# Side-chain swaps in a minibinder against a Candida C2H2-type domain-containing protein

The target is a C2H2-type domain-containing protein from Candida.

Target sequence: MSKRVREEKEEEEQSTNSRITGDQSILCNYHPCFNQAFEDYQQYHLHVVSIHEHTCESCLKVFPNKSFLSLHIDENHNPLLQIKQERGDKIFKCYTESCKAVFSNPKERKHHLIEIHNYPIDYPFNIVNDGI

Starting binder sequence: MTIEEYVESDPEFREVYIQIIPFFLSRMREAERKIRRRHILKSEEEIQRMIREAKEELYEEMMEQFEELHEIFAQ

This is the structural model for those sequences.
Amino acid sequence: MSKRVREEKEEEEQSTNSRITGDQSILCNYHPCFNQAFEDYQQYHLHVVSIHEHTCESCLKVFPNKSFLSLHIDENHNPLLQIKQERGDKIFKCYTESCKAVFSNPKERKHHLIEIHNYPIDYPFNIVNDGI
Amino acid sequence: MTIEEYVESDPEFREVYIQIIPFFLSRMREAERKIRRRHILKSEEEIQRMIREAKEELYEEMMEQFEELHEIFAQ
């Protein structure tokens, strides 16, 4: 028997993210699931935790992990960092959590990732802005 | 010049200052939703304690951002 912490589903707020069909299936309408069906709330909660845990609540984009979500929020939604960028401060952090490098623009970060961390030239470097 | 004086006299400072507030209010709402989603078997009293603690941490972070904004303009 699998024992994951089951998240409570508040019907008022959570009903916008799921619905119950006539056969009692629960549909996930988070982007990009597009109505994937689940038989009970336990399976739905496990799905949400494993797939949608790293969703930006401001723009609903999904990210591979907590680190990319944090970078996305900083670069796209944080007013303090936006004014710092406009004034020339370095706000674009390296994708590698153990690396402390910070850059003035995404192009410099891309060059660093390729040169220092051996990222492929065709890596989807826009993932921080666009999500998965 | 104080934060209050900047808010009254500098439109660029004021615009960023007033945007930080809803950014953190949104983060506080997200923290509450995440806590309730992850702790459905906890008592309401314990859930409210977790929510209060998370909101206090976010409030402290918001105050730190106001101070950093102040430092940027005061340099």

All structures and binding effects described here are computed predictions, not measurements.

## Leucine 41 to valine and isoleucine 72 to threonine

The binder's Leu41, in a loop, has no steady target contact, while Ile72, in helix 3, rests against target Lys84 and Arg87. This candidate is predicted to bind far less avidly than the starting design, which remains the parent sequence. No reliable pose emerges. Polar threonine may cover the long target side chains poorly, although either swap could be responsible.

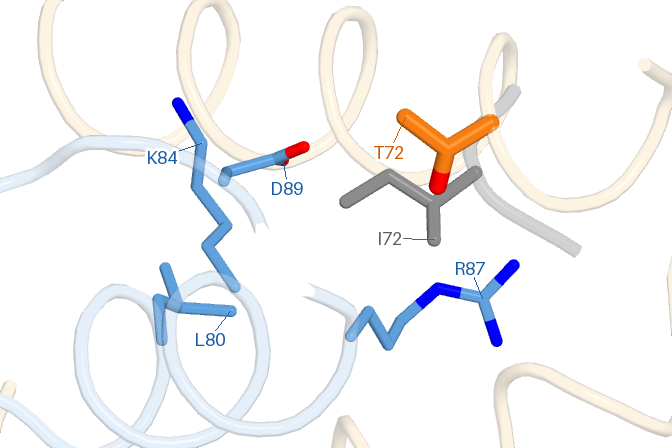
Isoleucine 72 to threonine near Leu80, Lys84 and Arg87, with the old side chain gray, the new one orange and target residues blue. These views use one predicted model apiece and draw its polar contacts as dashes; the description keeps to bonds found in a majority of the models.

## Glutamate 30 to alanine and isoleucine 47 to methionine

In binder helix 2, Glu30 lies against target Glu57; Ile47, in helix 3, makes no lasting contact. The candidate is predicted to be a better binder and becomes the parent sequence. Ala30 still meets Glu57, and Met47 stays off the interface. Removing one of two adjacent negative charges plausibly helps, though neither swap is tested alone.

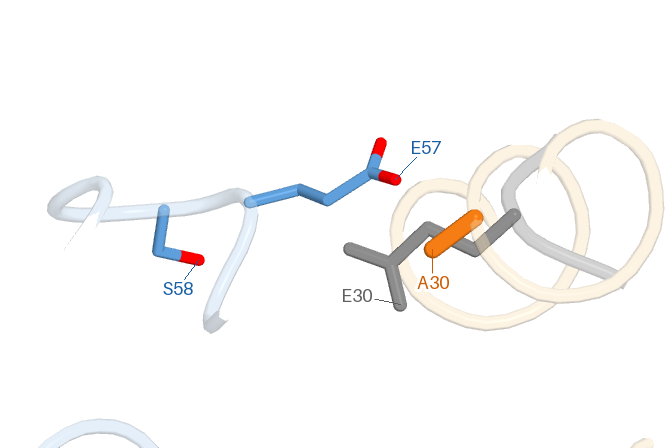
Glutamate 30 to alanine, beside target Glu57 and Ser58.

## Arginine 37 to serine and phenylalanine 73 to aspartate

Arg37, in binder helix 2, forms a salt bridge with target Glu57, touches Val48 and makes a backbone hydrogen bond to His45. The binder's Phe73, in helix 3, leans on target Arg87. Checked in silico, the pair looks like a large downgrade and is dropped. The binder cannot be placed with confidence, perhaps because it loses both a charge pair and an aromatic contact.

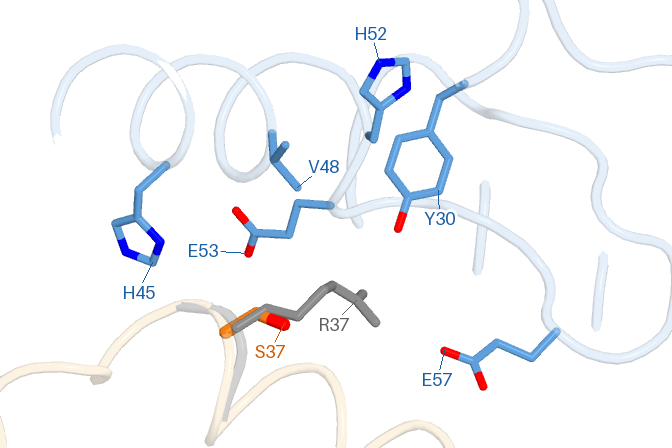
Arginine 37 to serine, with target His45, Val48 and Glu57.

## Isoleucine 20 to leucine and glutamine 65 to serine

The binder's Ile20 (helix 2) and Gln65 (helix 3) contact target Pro79 and Leu80, respectively. The variant is expected to bind more avidly than the parent sequence, and both swaps are kept. Leu20 retains Pro79, whereas Ser65 only grazes Leu80. Leucine may fit the proline ring better, but the contacts do not explain the gain.

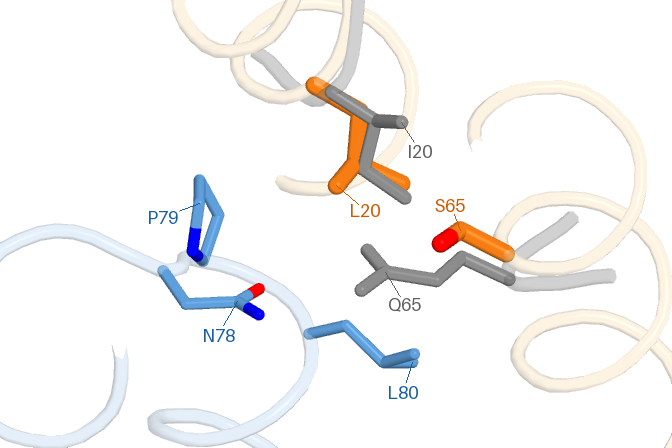
Isoleucine 20 to leucine and glutamine 65 to serine, around target Asn78, Pro79 and Leu80.

## Arginine 37 to glutamate and serine 65 to arginine

In the current parent sequence, Arg37 and Ser65 just reach target Glu57 and Leu80, respectively. The prediction is a much worse binder, and neither swap is kept. Glu37 makes a backbone hydrogen bond to target His45, Arg65 lies against Leu80, and binder Arg33 meets target Thr16. An acid near the target's glutamates may outweigh these contacts, though Arg65 could also contribute.

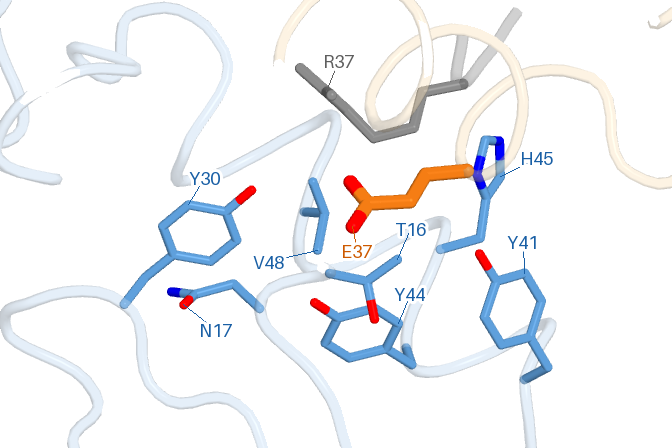
Arginine 37 to glutamate, with target Thr16, His45 and Val48.

## Lysine 34 to arginine

Lys34, in binder helix 2, brushes target Glu53. In silico the swap looks neutral, and lysine stays. Arg34 only skims target Glu53 and Leu69, so it probably supplies the same charge with little added packing.

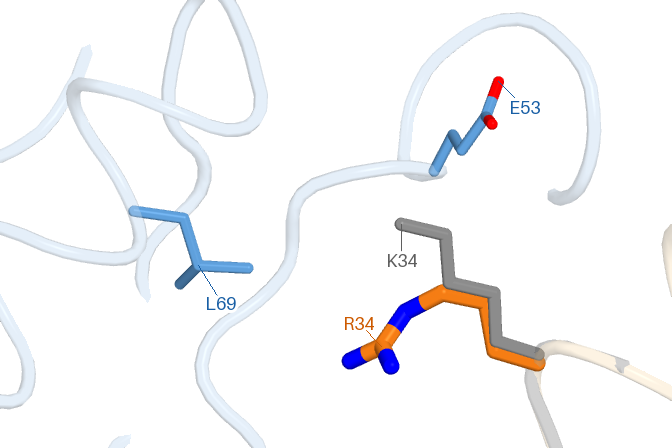
Lysine 34 to arginine, near target Glu53 and Leu69.

## Arginine 38 to tyrosine

At the end of binder helix 2, Arg38 touches target Val49 and forms a salt bridge with Glu53. The tyrosine variant is predicted to bind more avidly and becomes the parent sequence.

Tyr38 nestles among target Tyr30, Val48, His52 and Glu53. Elsewhere, binder Arg27 gains target Ile73, and binder Lys34 meets Glu57 and hydrogen-bonds to the backbone of target Thr55. A broad ring appears to suit this partly aromatic patch well enough to repay the lost salt bridge.

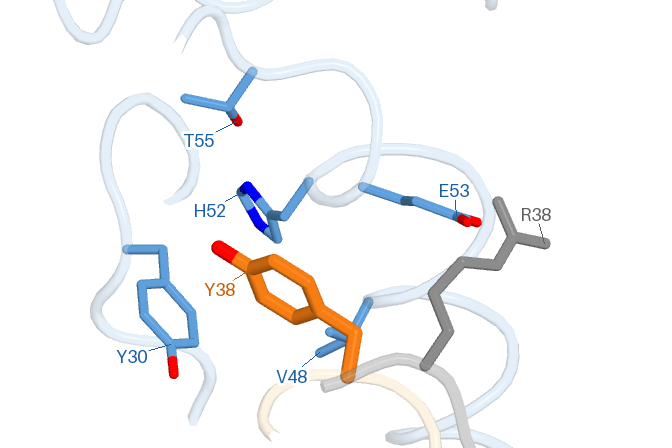
Arginine 38 to tyrosine, with target Tyr30, Val48, His52 and Glu53.

## Valine 16 to leucine and tyrosine 38 to valine

Val16, in binder helix 2, contacts target Pro79 and Ile83, while Tyr38 occupies the patch just described. This candidate is modelled as a worse binder and is set aside. Leu16 keeps only Ile83, and Val38 trades the patch for a backbone hydrogen bond to target Tyr41. Binder Arg37 takes up Tyr30 and Val48, but binder Glu12, Arg27 and Lys34 lose contacts. Valine is probably too small to replace the ring, although Leu16 may share the cost.

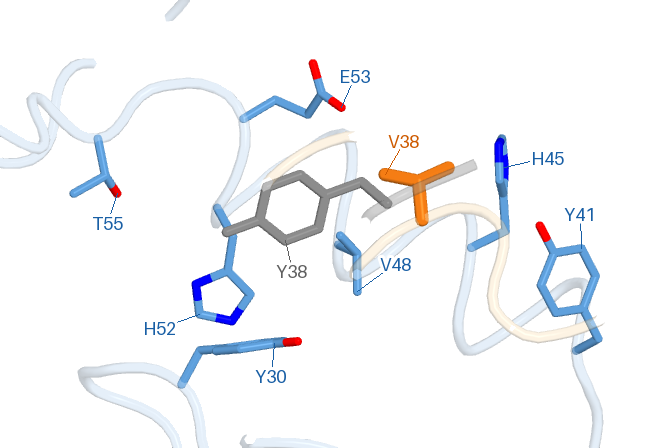
Tyrosine 38 to valine, with target Tyr30, Tyr41, Val48 and His52.

## Phenylalanine 24 to tyrosine

Phe24, in binder helix 2, has no regular partner on the target. Computed binding is essentially unchanged, and the parent sequence stands. Tyr24 grazes target Asn78, while binder Ile40 leaves target His45. The added hydroxyl seems too peripheral to matter.

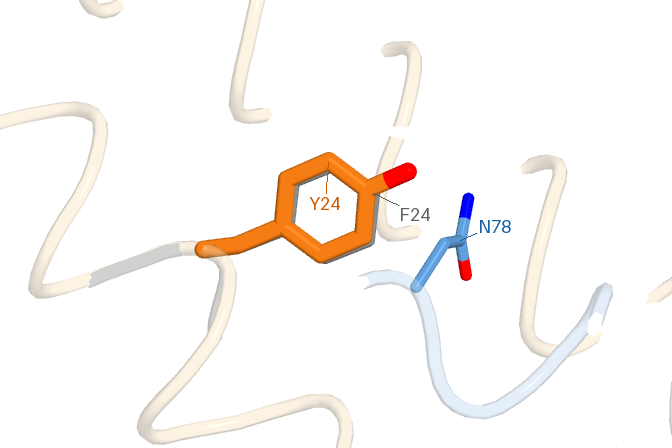
Phenylalanine 24 to tyrosine, near target Asn78.

## Glutamate 68 to alanine

Glu68, in binder helix 3, lies against target Leu80 and Lys84 and forms a salt bridge with the lysine. The variant is expected to bind about as well as the parent sequence and is not adopted. Ala68 keeps only Leu80, suggesting that the salt bridge adds little, as is common where water competes for charges.

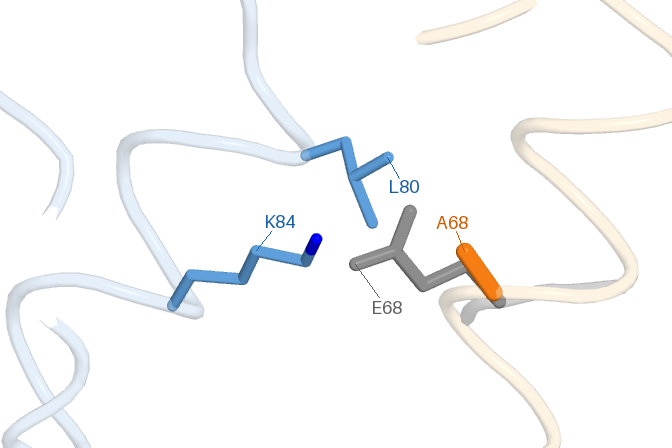
Glutamate 68 to alanine, beside target Leu80 and Lys84.

## Phenylalanine 23 to leucine and lysine 34 to arginine

Phe23, in binder helix 2, sits among target Ile73, His77, Asn78 and Pro79. Binder Lys34 now hydrogen-bonds to the target backbone at Glu53 and Thr55 and touches Glu57. The candidate is predicted to be a far worse binder and is discarded.

Leu23 reaches only His77 and Asn78, Arg34 keeps only Glu53, and binder Tyr38 cedes target Tyr30 and Val48 to Arg37. The missing ring is the likelier cause, but arginine 34 was neutral only in an earlier parent that lacked these hydrogen bonds.

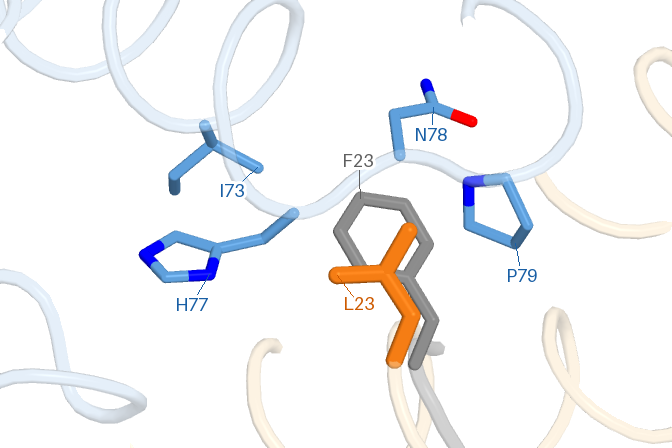
Phenylalanine 23 to leucine, with target Ile73, His77, Asn78 and Pro79.

## Glutamate 12 to valine

Early in binder helix 2, Glu12 touches target Ile83 and pairs with Arg87, but also lies near the like-charged Glu86. Checked in silico, the swap looks like an even trade, and glutamate stays. Val12 scarcely reaches Ile83. The lost attraction and the relieved repulsion may roughly cancel.

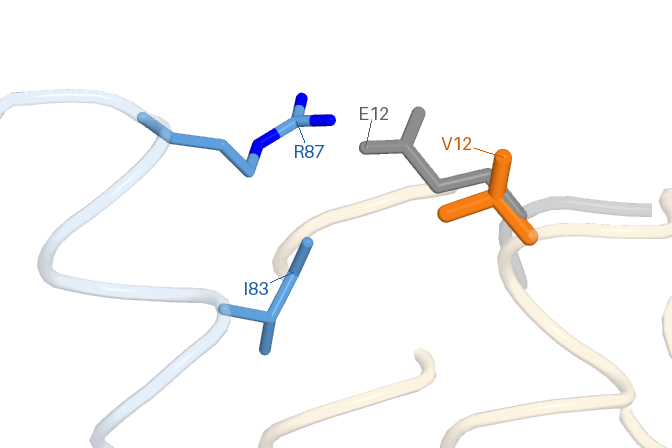
Glutamate 12 to valine, near target Ile83 and Arg87.

## Leucine 41 to asparagine

The binder's loop residue Leu41 now rests on target His45. The asparagine variant is predicted to bind less avidly than the parent sequence, which is retained. Asn41 has no steady contact, and binder Arg27, Lys34 and Tyr38 each lose an interaction. A nonpolar side chain here may help seat the adjoining helix.

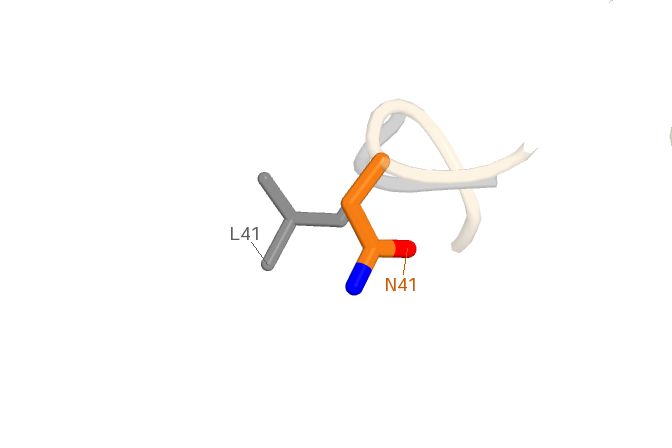
Leucine 41 to asparagine, with no target residue close enough to be drawn.

## Arginine 27 to leucine and lysine 34 to glutamine

In binder helix 2, Arg27 lies against target Ile73, and Lys34 engages target Glu53, Thr55 and Glu57. The change is predicted to be neutral and is not carried forward. Leu27 keeps Ile73, Gln34 merely brushes Glu53, and binder Tyr38 exchanges much of its patch for target Val49. Better nonpolar packing by leucine might offset these losses, but the contacts leave the result unexplained.

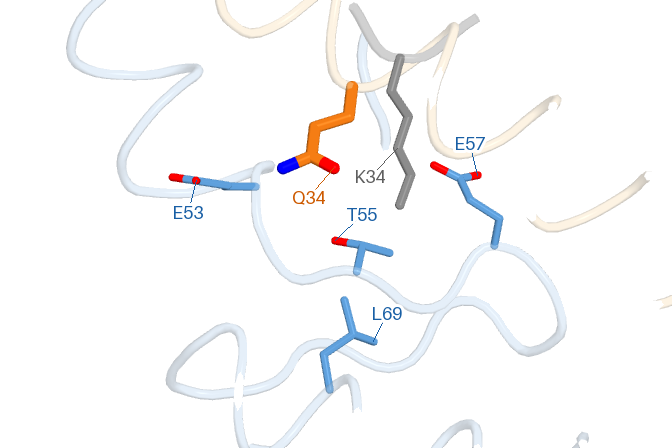
Lysine 34 to glutamine, with target Glu53, Thr55 and Glu57.

## Glutamine 19 to tyrosine and leucine 69 to tyrosine

The binder's Gln19 (helix 2) and Leu69 (helix 3) cover target Pro79 and Leu80, respectively. In silico this candidate looks like a severe downgrade, and the parent sequence stands. The pose shifts, leaving both tyrosines in only marginal contact. Binder Phe73 gains target Ile83, but Glu12 loses Ile83 and Arg87, and Val16 loses Pro79. One or both rings may be too bulky for this surface.

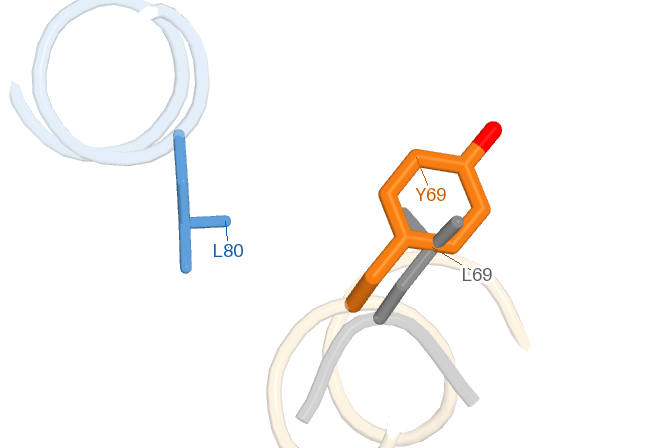
Leucine 69 to tyrosine, beside target Leu80.

## Phenylalanine 23 to threonine

The binder's Phe23 spans target Ile73, His77, Asn78 and Pro79. The threonine variant is expected to bind far less avidly and is not kept. Thr23 retains only Pro79, and new hydrogen bonds from binder Arg27 and Tyr38 to the target backbone do not compensate. This single swap suggests that the site needs a large nonpolar surface, consistent with the leucine candidate.

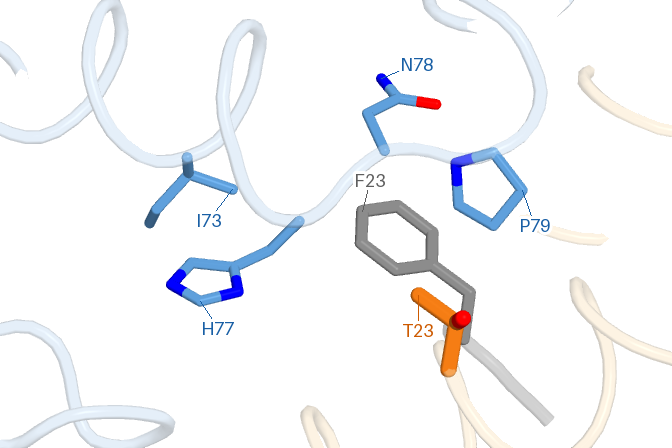
Phenylalanine 23 to threonine, with target Ile73, His77, Asn78 and Pro79.

## The final design and what the target favors

The best design carries isoleucine 20 to leucine, glutamate 30 to alanine, arginine 38 to tyrosine, isoleucine 47 to methionine and glutamine 65 to serine. It is predicted to bind far better than the start, through a confidently modelled interface.

Final binder sequence: MTIEEYVESDPEFREVYIQLIPFFLSRMRAAERKIRRYHILKSEEEMQRMIREAKEELYEEMMESFEELHEIFAQ

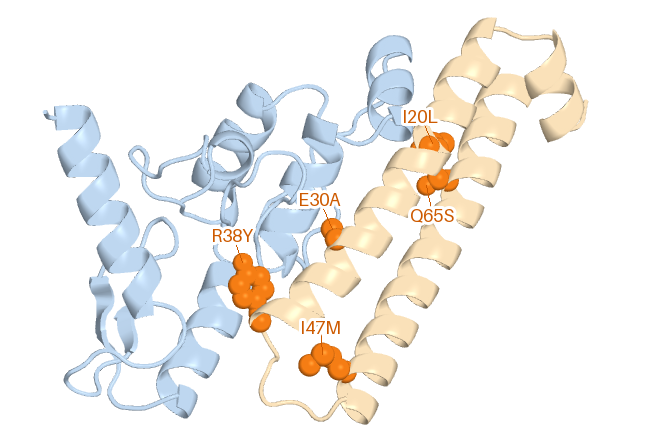
The final complex, with the target pale blue, the binder pale orange and side chains that differ from the start as orange spheres.

The predictions favor a binder that holds two regions. Along target Ile73 to Arg87, they favor an aromatic ring at binder position 23, accompanied by aliphatic Val16, Leu20, Leu69 and Ile72 and by Phe73, although these five are changed only in pairs of swaps. The salt bridges of binder Glu12 and Glu68 each appear dispensable.

Around target Tyr30 and His45 to Glu57, they favor tyrosine at binder position 38 and nonpolar leucine at 41. More tentatively, target Glu57 is best faced by a small, uncharged residue at 30 and arginine at 37.

The predictions disfavor small side chains at 23 and a polar one at 41. On the evidence of paired swaps, they also argue against a small residue at 38, acids at 30, 37 or 73, a polar residue at 72, and bulky rings at both 19 and 69.